Designing a small protein binder for human RPABC3

A tyrosine sits midway along a strand of RPABC3, a subunit shared by human RNA polymerases I, II and III. Such a residue can offer a partner three things: a flat ring to lean on, a hydroxyl to hydrogen bond with, and a stretch of extended backbone. Here we follow a 92-residue minibinder as it is changed against the surface around that tyrosine.

Target sequence: AGILFEDIFDVKDIDPEGKKFDRVSRLHCESESFKMDLILDVNIQIYPVDLGDKFRLVIASTLYEDGTLDDGEYNPTDDRPSRADQFEYVMYGKVYRIEGDETSTEAATRLSAYVSYGGLLMRLQGDANNLHGFEVDSRVYLLMKKLAF

Starting binder: MKPLQQLILKQEGYSVYVNVYKDGDKVFVIIDVSEVDDEKYKKFVKKALVEQYIEIFKNISYDSLLLSEDEIKEFHIIVFDGGNWTEIILKN

Predicted structure:
């Protein structure tokens, strides 16, 4: 309920084209289970990430675990469980572009979903069946937790 | 008002919240460390986040905030810590 995408990613490269800021790195990640490719900007000063790290990634439309729509405003009196409680790094952003490969004739269609988290980019690319929940102009949460070995 | 950026950092029961808003030609960066009990970590996180937003303003690099530099005249960096707050104002 409210989860648009979920997978485990392996960090394969960091800042291959150089850094935009000292405090932000662009991660290039791959998933083994769904053959997904991920490019993700992360504030690595406060959330360090190294080559070879693995992390759980969830993209959700709401932080409420029961899937109740949230209005994007903080409510300090709300004691309902939050999805953020199980994760270490959470960003709020907007889907601004979705691309497909319309020339594919034999494999599952591949899509690219682009999200901006206040200017920090995510590109999530893979089988369209894994990306059906993404819609241009919708707001999403990215939830991330590094996995222990 | 919907934020331009929101960040939540959770580590071992500690929570740090950042919300960024634009109001006209001003940007407000609200950093809330009220839920961080470890004073050493709290000082580290406050410094790191404040320095990040100072760097954004100083370098006139608004790409991470999807802003035009021509429209912004002030950055207000506000740190909340258990009911106390401090403010740093940067101006063009």
């Amino acid at each position: 309920a409210g989860i648009l995408f979920e997978d485990i990613f392996d960090v394969k490269d960091i800042d291959p084209e150089g850094k935009k800021f000292d405090r932000v790195s662009r991660l290039h990640c791959e998933s083994e289970s769904f053959k997904m490719d991920l490019i993700l900007d992360v504030n690595i000063q406060i959330y360090p990430v190294d080559l070879g790290d693995k992390f759980r990634l969830v993209i959700a439309s709401t932080l409420y675990e029961d899937g109740t729509l949230d209005d994007g405003e903080y409510n300090p009196t709300d004691d309902r469980p939050s999805r953020a409680d199980q994760f270490e790094y959470v960003m709020y952003g907007k889907v601004y572009r979705i691309e497909g490969d319309e020339t594919s004739t034999e494999a599952a269609t591949r899509l690219s979903a682009y999200v901006s988290y206040g200017g920090l980019l995510m590109r999530l690319q893979g089988d369209a069946n894994n990306l059906h929940g993404f819609e241009v102009d919708s707001r999403v949460y990215l939830l991330m937790k590094k996995l222990a070995f | 008002m919907k934020p331009l950026q929101q960040l939540i950092l959770k580590q071992e029961g500690y929570s740090v919240y950042v919300n960024v808003y634009k109001d006209g030609d001003k940007v407000f960066v609200i950093i809330d460390v009220s839920e961080v009990d470890d004073e050493k970590y709290k000082k580290f996180v406050k410094k790191a986040l404040v320095e990040q937003y100072i760097e954004i303003f100083k370098n006139i690099s608004y790409d991470s905030l999807l802003l035009s530099e021509d429209e912004i005249k002030e950055f207000h960096i506000i740190v909340f810590d258990g009911g106390n707050w401090t403010e740093i104002i940067l101006k063009n």

Every structure and binding outcome here is computed, and none is measured. Each variant is made from the running best and compared with it, beginning with the starting binder, which has no reliable predicted placement on the target.

The first change is L66N, at a binder loop leucine with no assignable contacts. Once it is introduced, the binder is predicted to be neither tighter nor weaker. Swapping this greasy side chain for a polar one leaves the placement unresolved.

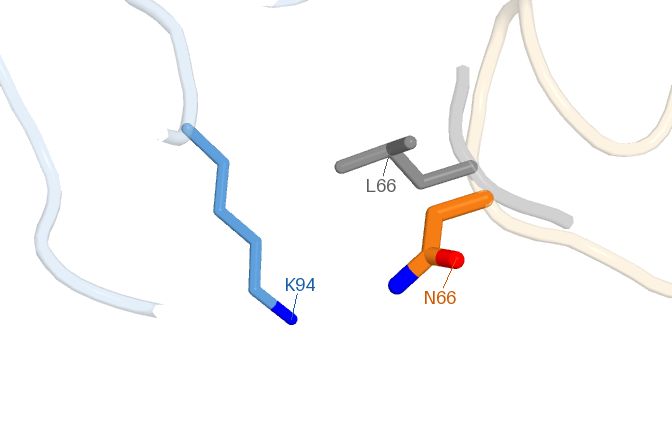
L66N near target Lys94, with the old binder laid onto the new pose, the old side chain gray, the new one orange and the target's residues blue. In every panel, a dashed line is a polar contact in that particular model; the text goes by what most predictions agree on, which may be fewer bonds.

L7F enlarges a leucine in the binder's first strand, again with no known partners. If you make this change, predicted binding stays about the same. Phe7 is modelled against the target's Ile46, Tyr89 and Met91, a plausible hydrophobic home, but that brings no clear gain and the change is dropped.

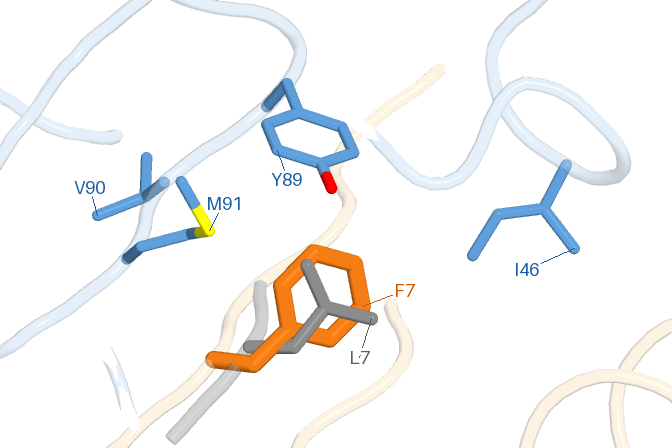
L7F beside target Ile46, Tyr89, Val90 and Met91.

Q11I/L65S alters a strand glutamine and a loop leucine of the still unplaced binder. In this variant, the expected hold on the target is essentially unchanged. Neither new residue can be located reliably, and the starting binder remains the running best.

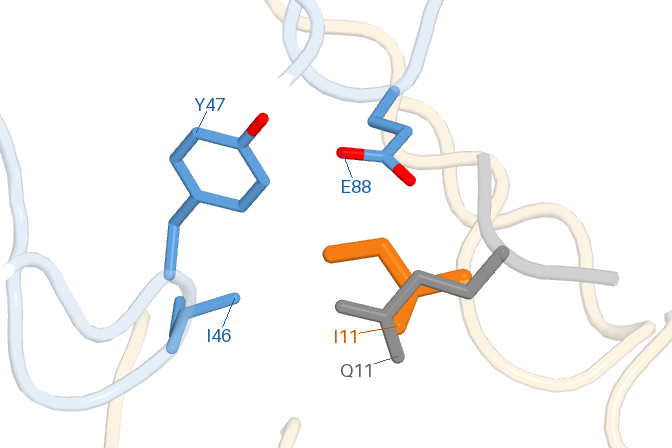
Q11I with target Ile46, Tyr47 and Glu88.

Q6K/Q11R/S64E puts charges at two strand positions and one loop position, none with established contacts. Against the target, it makes for a far better predicted binder and becomes the running best. Binder Lys6 pairs its backbone with that of the target's Tyr92, our opening tyrosine. It also rests against target Tyr92 and Gly72 and hydrogen bonds to the Gly72 backbone. Binder Arg11 and Glu64 find no consistent partner, so Lys6 looks the likeliest contributor, although the changes are not tested separately.

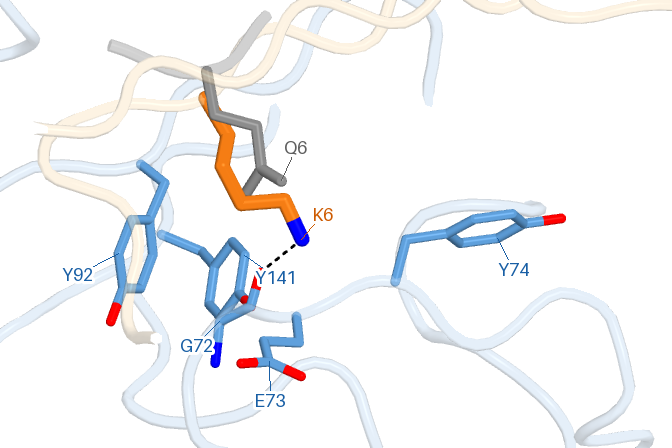
Q6K among target Gly72, Glu73, Tyr74, Tyr92 and Tyr141.

Next comes Q5N/K6Q/F44Y. Binder Gln5 lies against target Tyr117 and Gly118, Lys6 bridges target Gly72 and Tyr92, and Phe44, in the binder's helix, touches target Gln45. With these changes introduced, predicted binding is about as tight as before, so they are not kept. Asn5 and Gln6 preserve most of the old contacts, and Tyr44 hydrogen bonds to the target's Gln45 backbone, which may explain why so little moves.

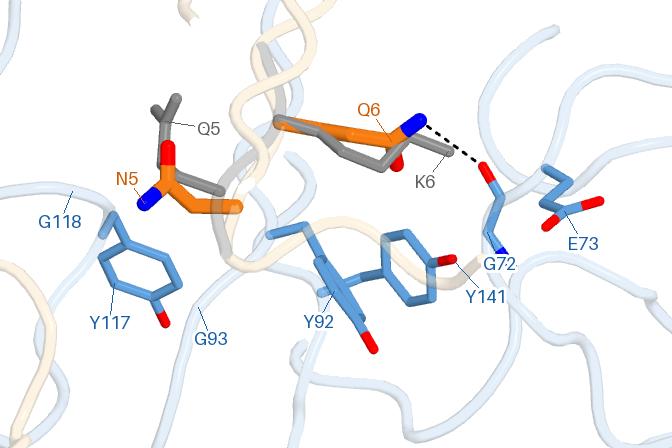
K6Q and Q5N near target Gly72, Tyr92, Tyr117 and Gly118.

P3N/K10L replaces binder Pro3, which meets target Gly72 and Arg139, and binder Lys10, which lies along target Ala84, Phe87 and Glu88 and forms a salt bridge with Asp85. If you make this pair, predicted binding goes down. Asn3 hydrogen bonds to both of the proline's partners, but Leu10 retains only the backbone pairing with target Glu88. Losing the lysine's charge and packing is a plausible cause.

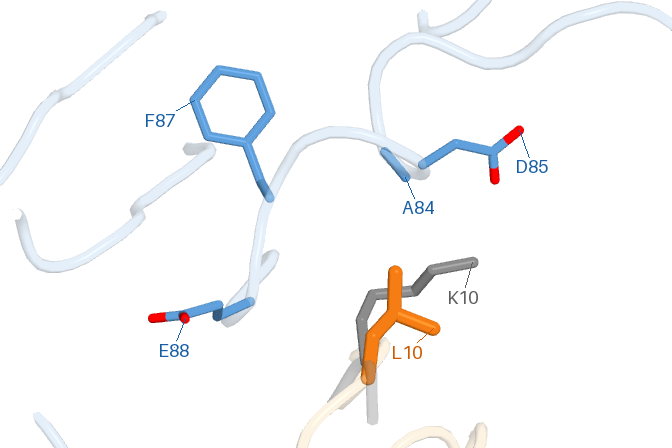
K10L beside target Ala84, Asp85, Phe87 and Glu88.

K10L/Y17F/A48T removes the same lysine along with binder Tyr17, which has no regular target contact, and Ala48, which touches target Gln45. In this variant, the predicted hold is far weaker. The binder can no longer be placed with confidence, so the contacts cannot divide the blame.

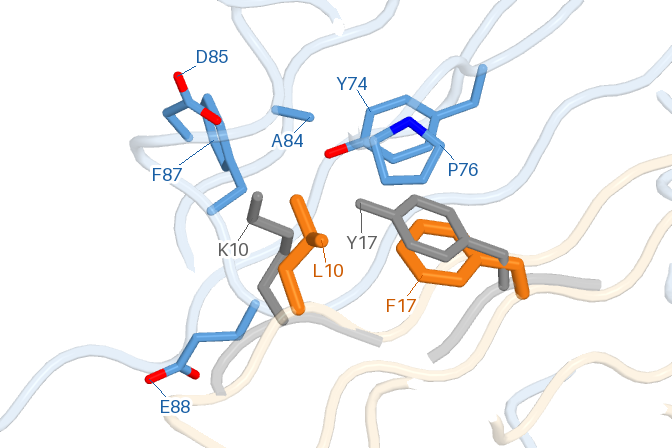
K10L and Y17F with target Tyr74, Pro76, Asp85 and Glu88.

K2H/K6V/Y17L changes binder Lys2, which rests on target Asp71, together with Lys6 at the Gly72 loop of the target and the unengaged Tyr17. It makes for a far worse binder in the prediction. Val6 still pairs with target Tyr92 but loses Gly72, while His2 gains hydrogen bonds and Leu17 reaches target Tyr74. Valine is short and has no polar tip, so the lost link to the loop may outweigh those additions.

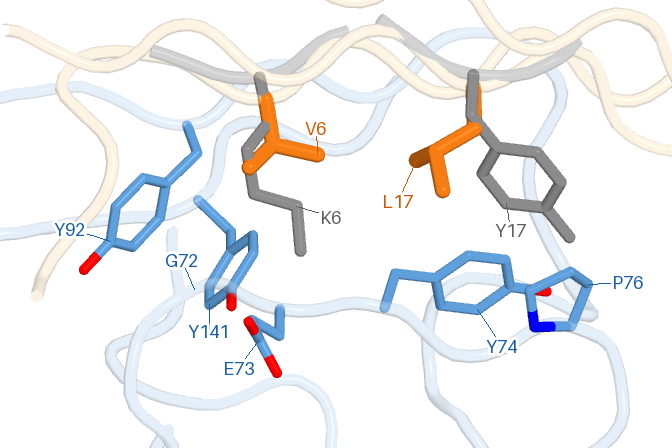
K6V and Y17L near target Gly72, Tyr74, Pro76 and Tyr92.

A48S adds a hydroxyl to the binder's helix alanine beside target Gln45. Once it is introduced, the binder is predicted to be tighter, and this is the new running best. Ser48 keeps the contact and hydrogen bonds to both Asn43 and Gln45 of the target. Binder Leu7, Leu9 and Val45 also settle against target Met91, Tyr47 and Ile46, respectively. This lone change earns the credit, probably because a small hydroxyl suits two neighbouring amides without crowding them.

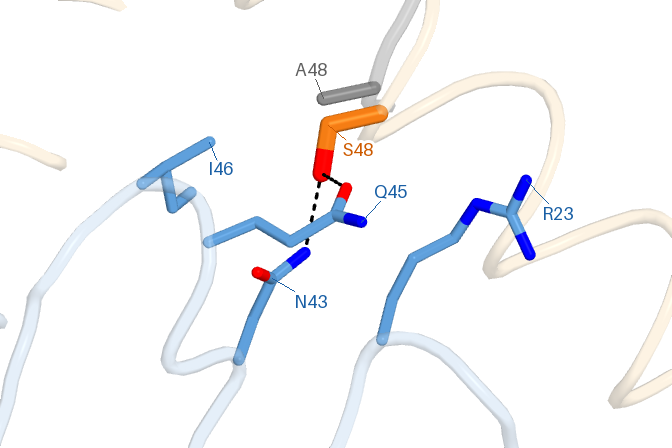
A48S with target Arg23, Asn43, Gln45 and Ile46.

K2Y/K6M/K10W replaces three binder lysines: Lys2, now in a salt bridge with target Asp71, Lys6, bonded to target Gly72, and Lys10, paired with target Asp85. If you make these changes, predicted binding drops sharply. Met6 nestles among the target's Tyr74, Tyr92 and Tyr141, and both new rings find contacts, but the salt bridges and the Gly72 bond disappear. Hydrophobic contact seems a poor substitute along these acidic stretches.

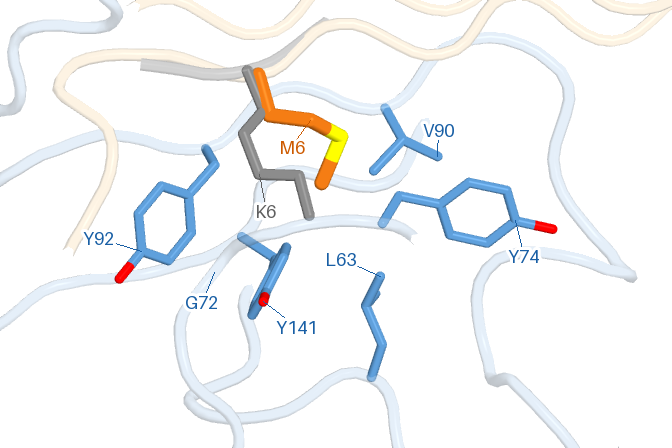
K6M among target Leu63, Gly72, Tyr74, Val90, Tyr92 and Tyr141.

Q5N/K6Q revisits binder Gln5, now touching only target Gly118, and Lys6, still between target Gly72 and Tyr92. In this variant, the modelled hold is weaker. Gln6 keeps the hydrogen bonds but no longer rests on Gly72, Asn5 adds target Tyr117, and binder Lys2 switches its salt bridge from target Asp71 to Asp70. The same pair is neutral alongside F44Y before Ser48 arrives, and the contacts do not clearly explain the difference.

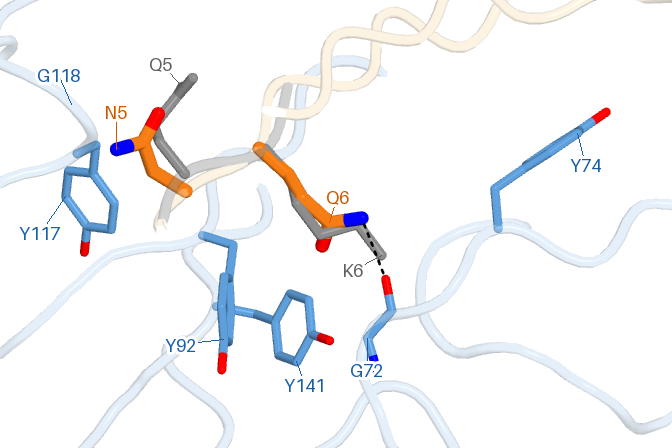
K6Q and Q5N with target Gly72, Tyr74, Tyr92, Tyr117 and Gly118.

P3F/K6W/E51W puts large rings in place of binder Pro3 and Lys6, both touching target Gly72, and Glu51, which forms a salt bridge with target Arg23. Against the target, this makes for a worse predicted binder. The binder shifts, with Trp6 lying against target Met91, Tyr117 and Leu120 instead of pairing with Tyr92. Trp51 touches Arg23 but cannot match its charge. The added bulk may be incompatible with the earlier strand alignment.

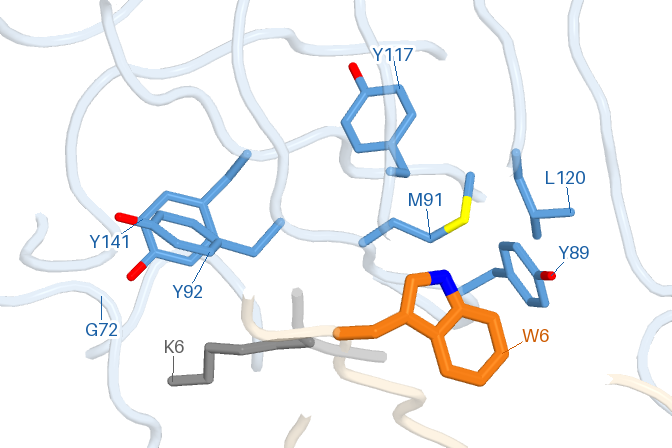
K6W near target Met91, Tyr92, Tyr117 and Leu120.

K6V/Y41W changes binder Lys6, with its bond to target Gly72, and the helix residue Tyr41, which only grazes target Ile46. Once these are introduced, the binder is expected to be far weaker. Trp41 makes fuller contact with Ile46, but Val6 again loses Gly72, and binder Lys2 loses its salt bridge and sits near the like-charged target Arg139. Both valine variants fare badly, suggesting that backbone pairing alone is not enough at position 6.

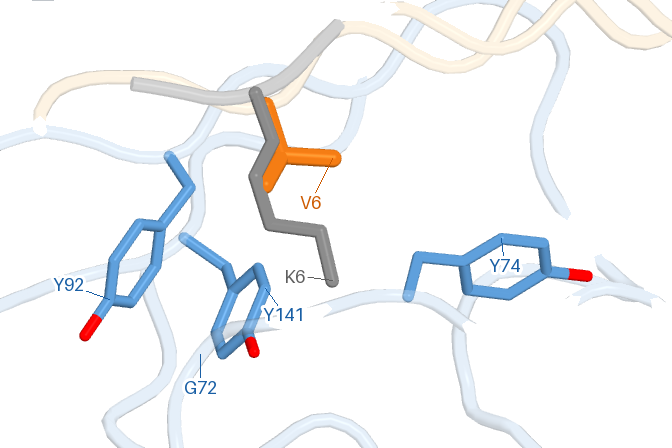
K6V beside target Gly72, Tyr74, Tyr92 and Tyr141.

E55D shortens a binder helix glutamate that touches target Phe21, pairs with Arg23, and bonds to the backbone of Asp22 close to its negative charge. If you make this change, computed binding roughly stays put, so Glu55 remains. Asp55 keeps Phe21 and Arg23 while shedding both the hydrogen bond and the charge clash at Asp22, effects that may cancel.

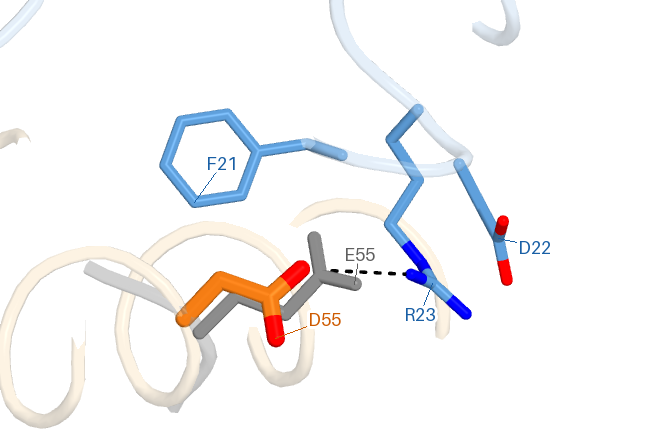
E55D with target Phe21, Asp22 and Arg23.

L4I/Q5N alters binder Leu4, whose backbone bonds to target Arg139, and Gln5, against target Gly118. In this variant, the predicted hold is stronger, and both changes are kept. The old contacts at these positions persist and Asn5 adds a hydrogen bond to the target's Tyr92 backbone, although binder Glu55 loses its salt bridge. The new bond may help, as may isoleucine's preference for strands. Earlier variants carrying Q5N show neither that bond nor a gain, so the credit stays with the pair.

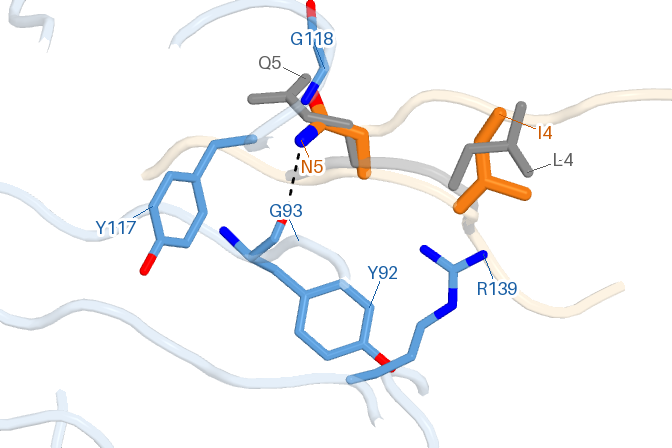
Q5N and L4I near target Tyr92, Gly93, Tyr117, Gly118 and Arg139.

The best design overall carries L4I/Q5N/Q6K/Q11R/A48S/S64E. It has a confidently modelled interface and is predicted to bind far better than the start.

Final binder: MKPINKLILKREGYSVYVNVYKDGDKVFVIIDVSEVDDEKYKKFVKKSLVEQYIEIFKNISYDELLLSEDEIKEFHIIVFDGGNWTEIILKN

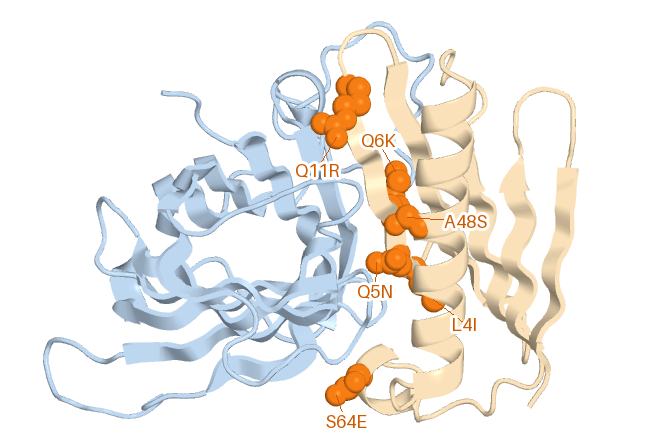
The final complex, with the target pale blue, the binder pale orange and side chains that differ from the start as orange spheres.

The predictions favor a binder strand whose positions 6, 8 and 10 pair with the backbone of target Tyr92, Val90 and Glu88. Lysine suits binder position 6, where it reaches the target's Gly72 backbone, and positions 2 and 10, opposite target Asp71 and Asp85. Ile4 and Asn5 are favored together, while the binder's hydrophobic Leu7 and Leu9 cover target Tyr89, Met91, Ile46 and Tyr47. On the binder's helix, the predictions favor serine at 48 for target Asn43 and Gln45, retain an acid at 51 for target Arg23, and accept either acid at 55.

They disfavor variants that trade the strand's lysines for hydrophobic or aromatic side chains, even when new contacts appear. Those swaps always come with other changes, so their individual costs are uncertain, but every variant containing one is predicted to bind worse.